# Editing a nanobody against a SnoaL-like protein

The site on this target, a SnoaL-like domain-containing protein from Frankiaceae, mixes acidic side chains with nonpolar ones along a strand and a neighboring helix. A binder has to cover the nonpolar surface while making up for the water it strips from nearby carboxylates and backbone groups.

Target sequence: MDLADRLALGELPARYGDLIDDRNWRDLDQIFLADATFEIPGQVLDGLAEIRAFMVQARHPRTHIMTNIYVDETPDGVILRFRLVGMRPDGRISSGRYRDVVVRRPDGWRVARRVFTATPYEESA

Starting nanobody (VHH): QVQLQESGGGLVQAGGSLRLSCAASGNISSLKRMGWYRQAPGKEREFVAAIYSTGNTLYADSVKGRFTISRDNAKNTVYLQMNSLKPEDTAVYYCASGLRDYWGQGTQVTVSS

All structures and outcomes here are computed predictions, untested by experiment. Residues are numbered sequentially along each chain, without an antibody numbering scheme. Each step applies one edit to the nanobody's parent sequence, meaning the best design so far.

## Step 1: R100L

The predicted outcome of R100L for engagement of the target is a loss. In CDR3, Arg100 forms a salt bridge with target Asp46 and hydrogen-bonds to the backbone of target Asp35. A leucine side chain can do neither, which may be why the variant has no reliable pose.

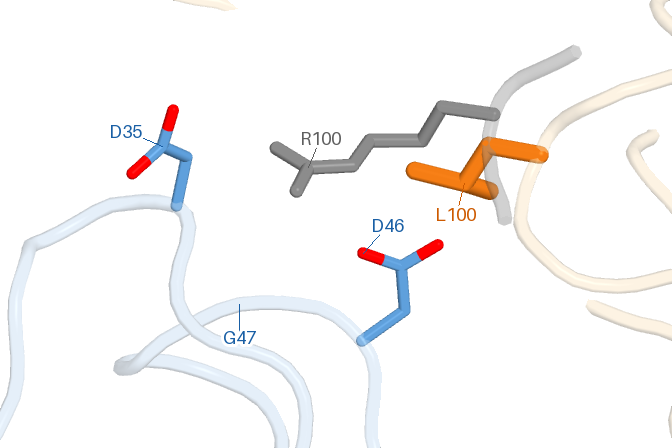
R100L near target Asp35, Asp46 and Gly47, with the old side chain gray, the new one orange and target residues blue. Dashes in these pictures mark polar contacts in a single prediction; the text counts only contacts that most of the models share.

## Step 2: K32F

K32F is computed to be unfavorable for binding. Lys32 in CDR1 only grazes target Glu39 and Val44, yet with phenylalanine the complex cannot be modelled with confidence. Such faint contacts do not explain the loss.

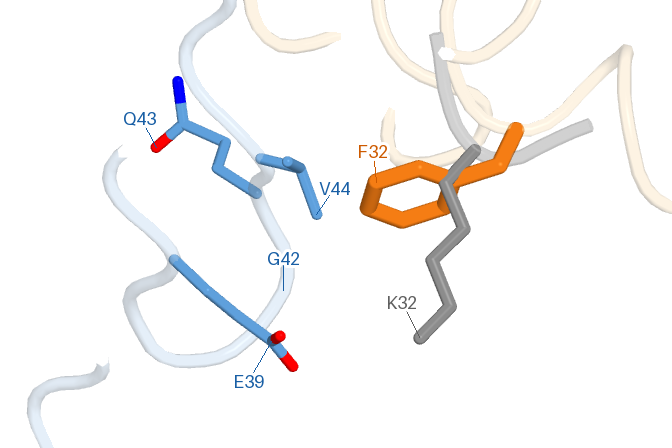
K32F overlaid on the parent pose, with target Glu39, Gly42, Gln43 and Val44.

## Step 3: L58S

The L58S variant's affinity is estimated to be lower than the parent's. Leu58 in CDR2 rests against Ala53, Phe54 and Gln57 of the target helix. The variant's placement is uncertain, probably because small, polar serine cannot cover this largely nonpolar patch.

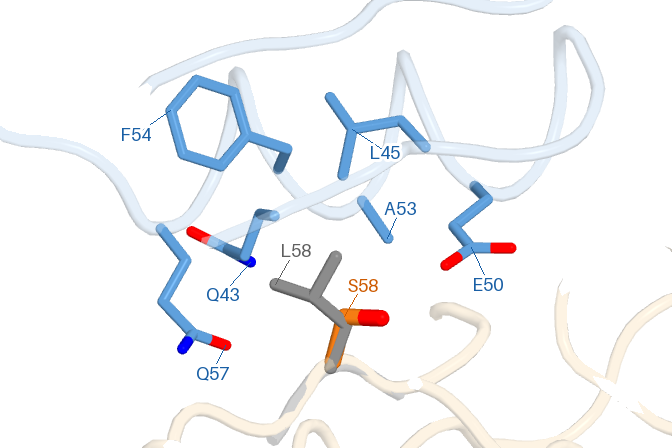
L58S overlaid on the parent pose, with target Glu50, Ala53, Phe54 and Gln57.

## Step 4: R33P

For R33P, the prediction is a loss of engagement. Arg33 in CDR1 lies against target Asp46 and Glu50 and forms a salt bridge with the latter. Proline removes the charge and constrains the backbone, and either could account for the lack of a dependable pose.

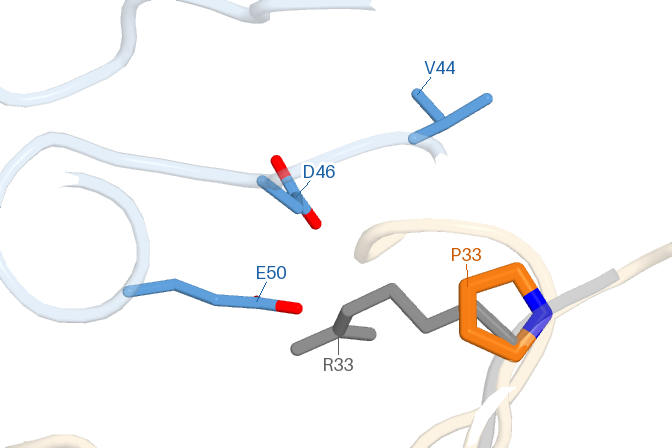
R33P overlaid on the parent pose, with target Val44, Asp46 and Glu50.

## Step 5: Y52T

Y52T is unfavorable in the modelled interaction. Tyr52 in CDR2 lies on target Gln43 and Leu45 and hydrogen-bonds to target Glu50. No convincing complex emerges with threonine, which keeps a hydroxyl but probably lacks the reach.

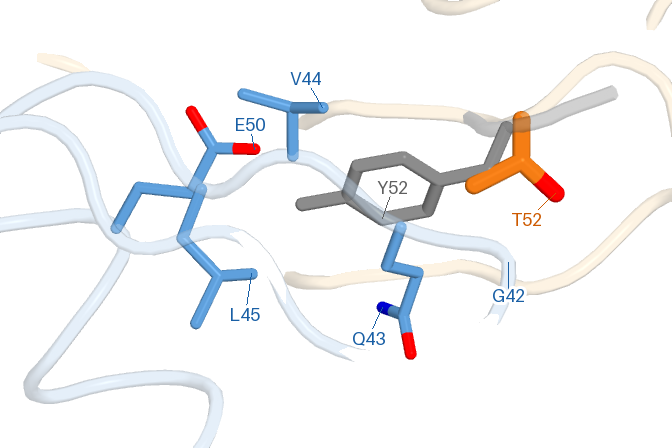
Y52T overlaid on the parent pose, with target Gln43, Leu45 and Glu50.

## Step 6: Y52S

The Y52S variant is expected to bind more weakly than the parent. Serine also offers a hydroxyl without the ring that covers target Gln43 and Leu45, and the pose is again unresolved. A hydroxyl so close to the backbone seems insufficient.

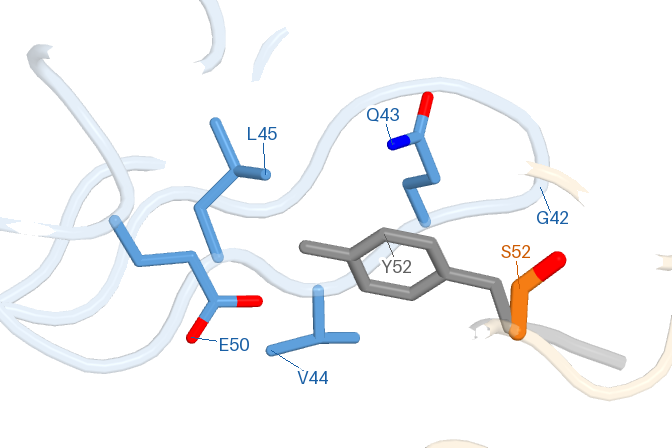
Y52S overlaid on the parent pose, with target Gln43, Leu45 and Glu50.

## Step 7: Y52H

The computed outcome of Y52H is a loss of engagement. Histidine is aromatic and can form hydrogen bonds, but it is shorter than tyrosine and yields no trustworthy placement. The position appears to need the larger ring, its distant hydroxyl, or both.

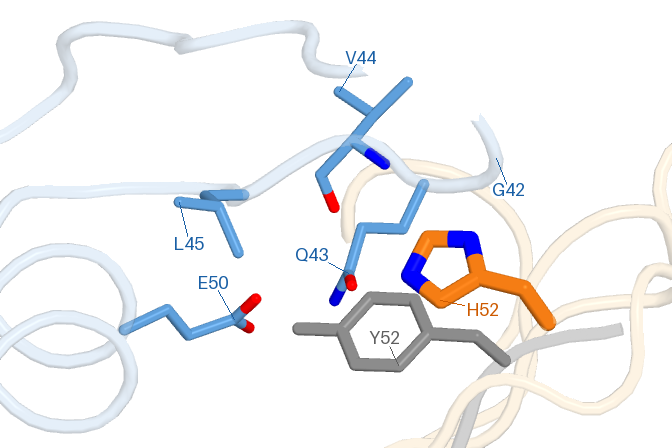
Y52H with target Gln43, Val44, Leu45 and Glu50.

## Step 8: R33K

R33K is predicted to be favorable. Lysine keeps the salt bridge to target Glu50 and trades arginine's packing on Asp46 and Glu50 for a hydrogen bond to the backbone of target Val44.

Nearby binder residues adjust. Tyr52 leaves target Leu45 and Glu50 and also bonds to the Val44 backbone, while framework Tyr37 takes up a hydrogen bond to Glu50. Leu58 shifts its packing from target Gln57 to Glu50. The compact ammonium group may fit between strand and helix better than a broad guanidinium does. R33K is carried forward.

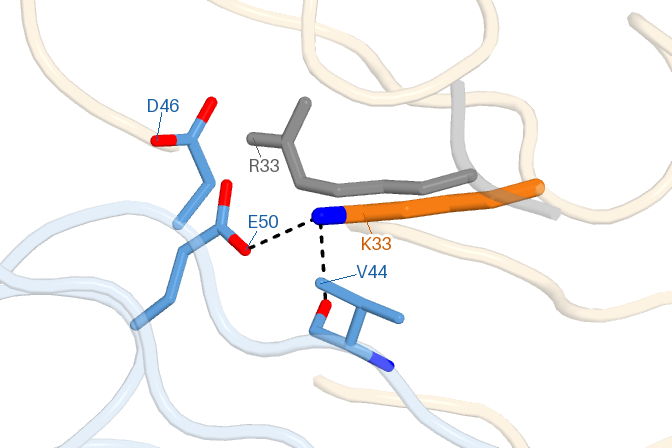
R33K with target Val44, Asp46 and Glu50.

## Step 9: L99R

The L99R variant's affinity is estimated to be far higher than the parent's. In the current parent, Leu99 in CDR3 packs only on target Val44. Arginine preserves that contact, extends along target Asp46 and forms a salt bridge with it, while binder Leu58 regains target Gln57. Giving the carboxylate a partner without uncovering the valine plausibly explains the gain. L99R joins the parent sequence.

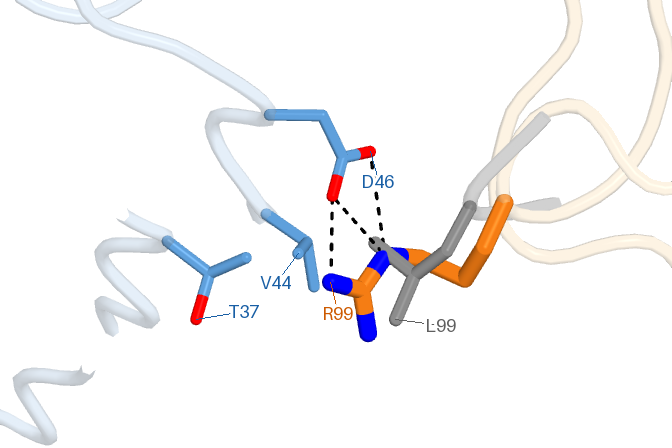
L99R with target Thr37, Val44 and Asp46.

## Step 10: R99N

R99N brings a predicted loss of engagement. Asparagine gives up the salt bridge and the packing on target Val44, and only brushes target Asp46. Polarity apparently counts for little unless the side chain makes a bond.

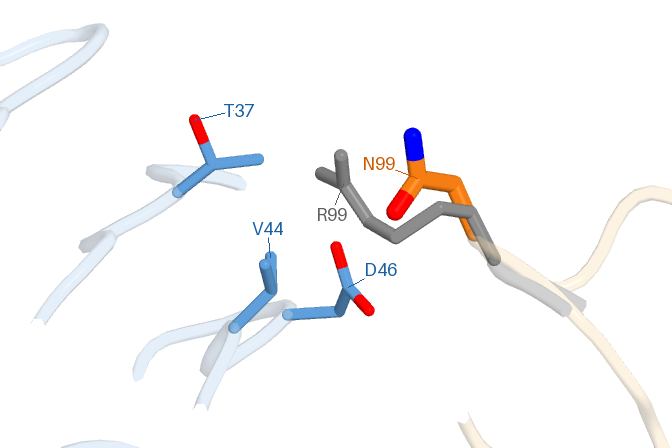
R99N with target Thr37, Val44 and Asp46.

## Step 11: R99S

R99S has essentially no effect on computed binding. Serine replaces arginine's packing and salt bridge with a hydrogen bond to target Asp46, and binder Thr54 loses its bond to the backbone of target Gly42. The tie suggests that a direct polar bond to Asp46 matters more than charge or length. The parent keeps Arg99.

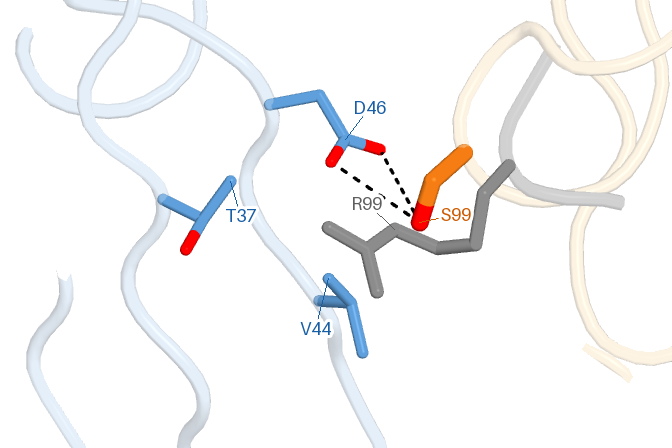
R99S with target Thr37, Val44 and Asp46.

## Step 12: R99Y

The R99Y variant's estimated affinity falls far below the parent's. Tyrosine still packs on target Val44 and Asp46, but the salt bridge is gone and no hydrogen bond replaces it. Binder Tyr59 also loses a backbone hydrogen bond to target Gln57. Covering the carboxylate without satisfying it is a likely cost.

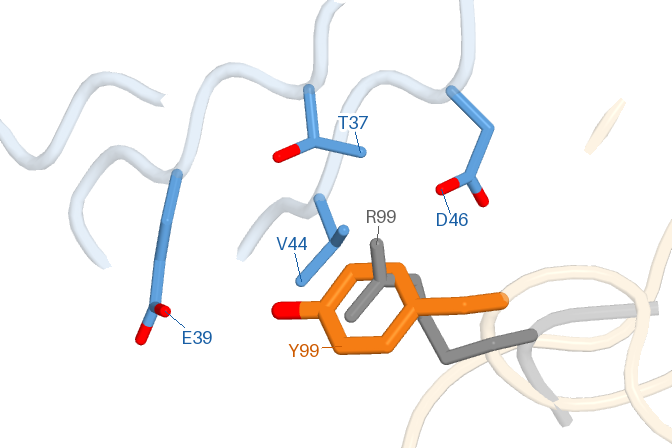
R99Y with target Thr37, Glu39, Val44 and Asp46.

## Step 13: Y52G

The predicted outcome of Y52G is a large loss of engagement. Tyr52 now packs on target Gln43 and Val44 and hydrogen-bonds to the Val44 backbone. Glycine removes the whole side chain and leaves no credible pose, consistent with the other replacements being too small.

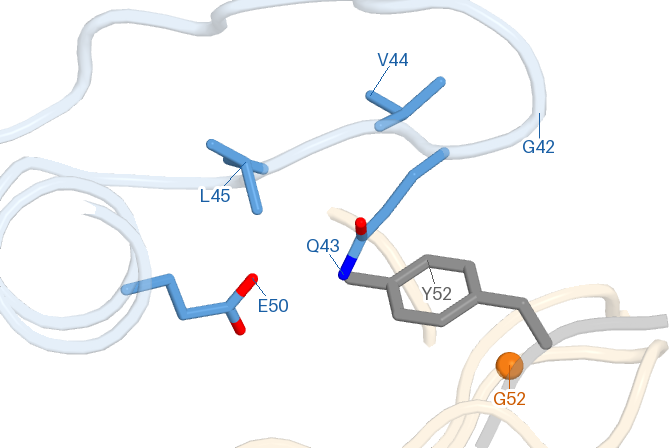
Y52G with target Gly42, Gln43 and Val44.

## Step 14: K32F

On the current parent, K32F is computed to be favorable. Lys32 has no persistent contact here, whereas phenylalanine lies across target Gly42, Gln43 and Val44, where a flat ring can cover exposed backbone and nonpolar surface.

The same edit was a loss in step 2. R33K and L99R have both entered since, and may hold the nanobody where the ring can settle, though their contributions cannot be separated. K32F is carried forward.

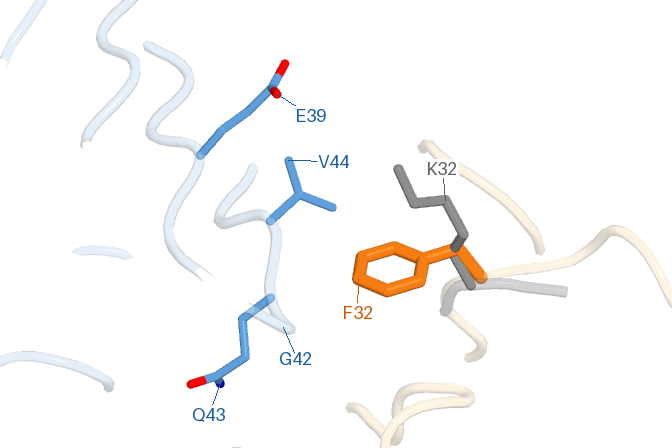
K32F with target Glu39, Gly42, Gln43 and Val44.

## Step 15: N56H

The N56H variant's affinity is estimated to be close to the parent's. Asn56 in CDR2 hydrogen-bonds to the backbone of target Gly42 and packs on target Gln43. Histidine loses the bond but packs on both residues, apparently an even exchange. Asn56 stays.

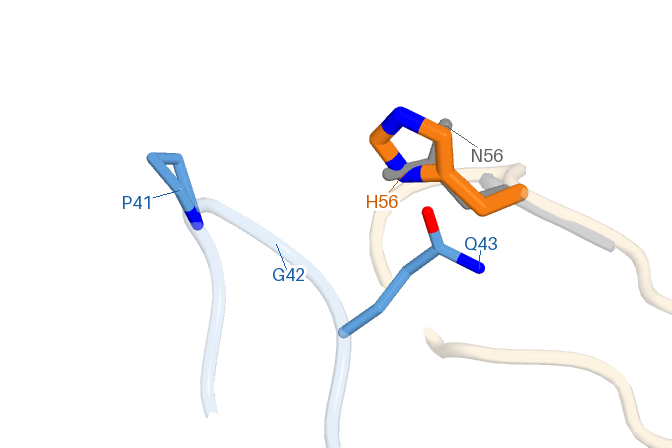
N56H with target Pro41, Gly42 and Gln43.

## Step 16: L58Q

For L58Q, the prediction is a large loss of engagement. Leu58 sits against Glu50, Ala53, Phe54 and Gln57 of the target helix, and with glutamine the binding arrangement becomes uncertain. Since glutamine has comparable bulk and serine also fared poorly, nonpolar character seems to be what this patch needs.

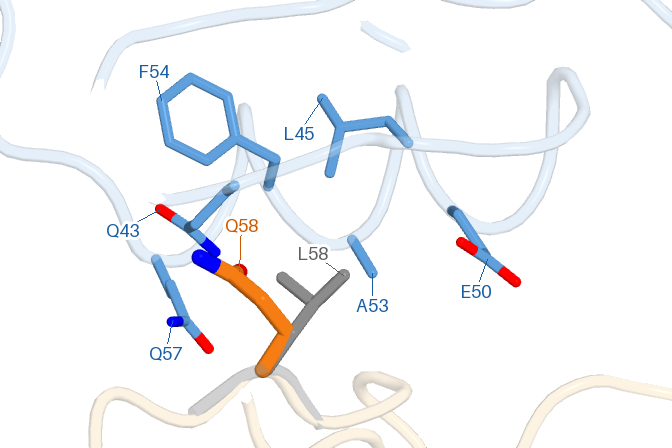
L58Q overlaid on the parent pose, with target Glu50, Ala53, Phe54 and Gln57.

## The resulting design

The best design is K32F+R33K+L99R. It has a confidently modelled interface and is predicted to bind far better than the starting nanobody.

Final sequence: QVQLQESGGGLVQAGGSLRLSCAASGNISSLFKMGWYRQAPGKEREFVAAIYSTGNTLYADSVKGRFTISRDNAKNTVYLQMNSLKPEDTAVYYCASGRRDYWGQGTQVTVSS

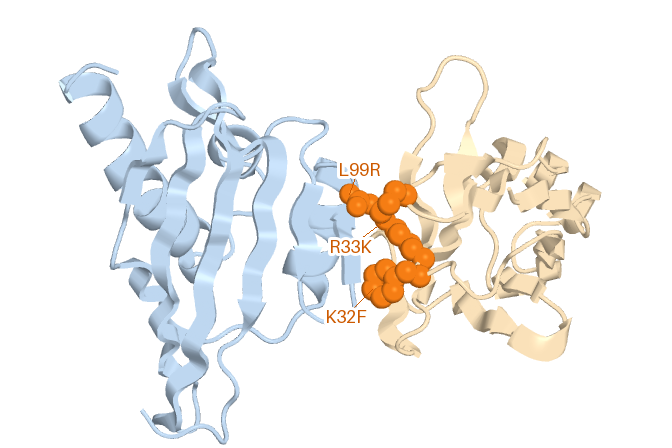
The whole final complex, with the target pale blue, the binder pale orange and the side chains that differ from the start as orange spheres.

## What this target wants from a binder

The predictions favor polar partners for the target's Asp46 and Glu50. Binder Lys33 forms salt bridges with both in the final design and also bonds to the target's Val44 backbone, with binder Tyr37 supporting Glu50. Position 99 needs a side chain that bonds to Asp46, and arginine and serine do about equally well. Arg100 is worth keeping, although it was tested only in the starting design and ends up simply packing on Asp46.

Along target Gly42 to Val44, the models favor tyrosine at binder position 52 and, once Lys33 and Arg99 are present, phenylalanine at 32. Position 56 accepts asparagine or histidine. Against the target helix, they favor nonpolar leucine at 58.

The changes to avoid, on these predictions, are smaller residues at 52, polar ones at 58, proline at 33, leucine at 100, and side chains at 99 that leave Asp46 without a bond.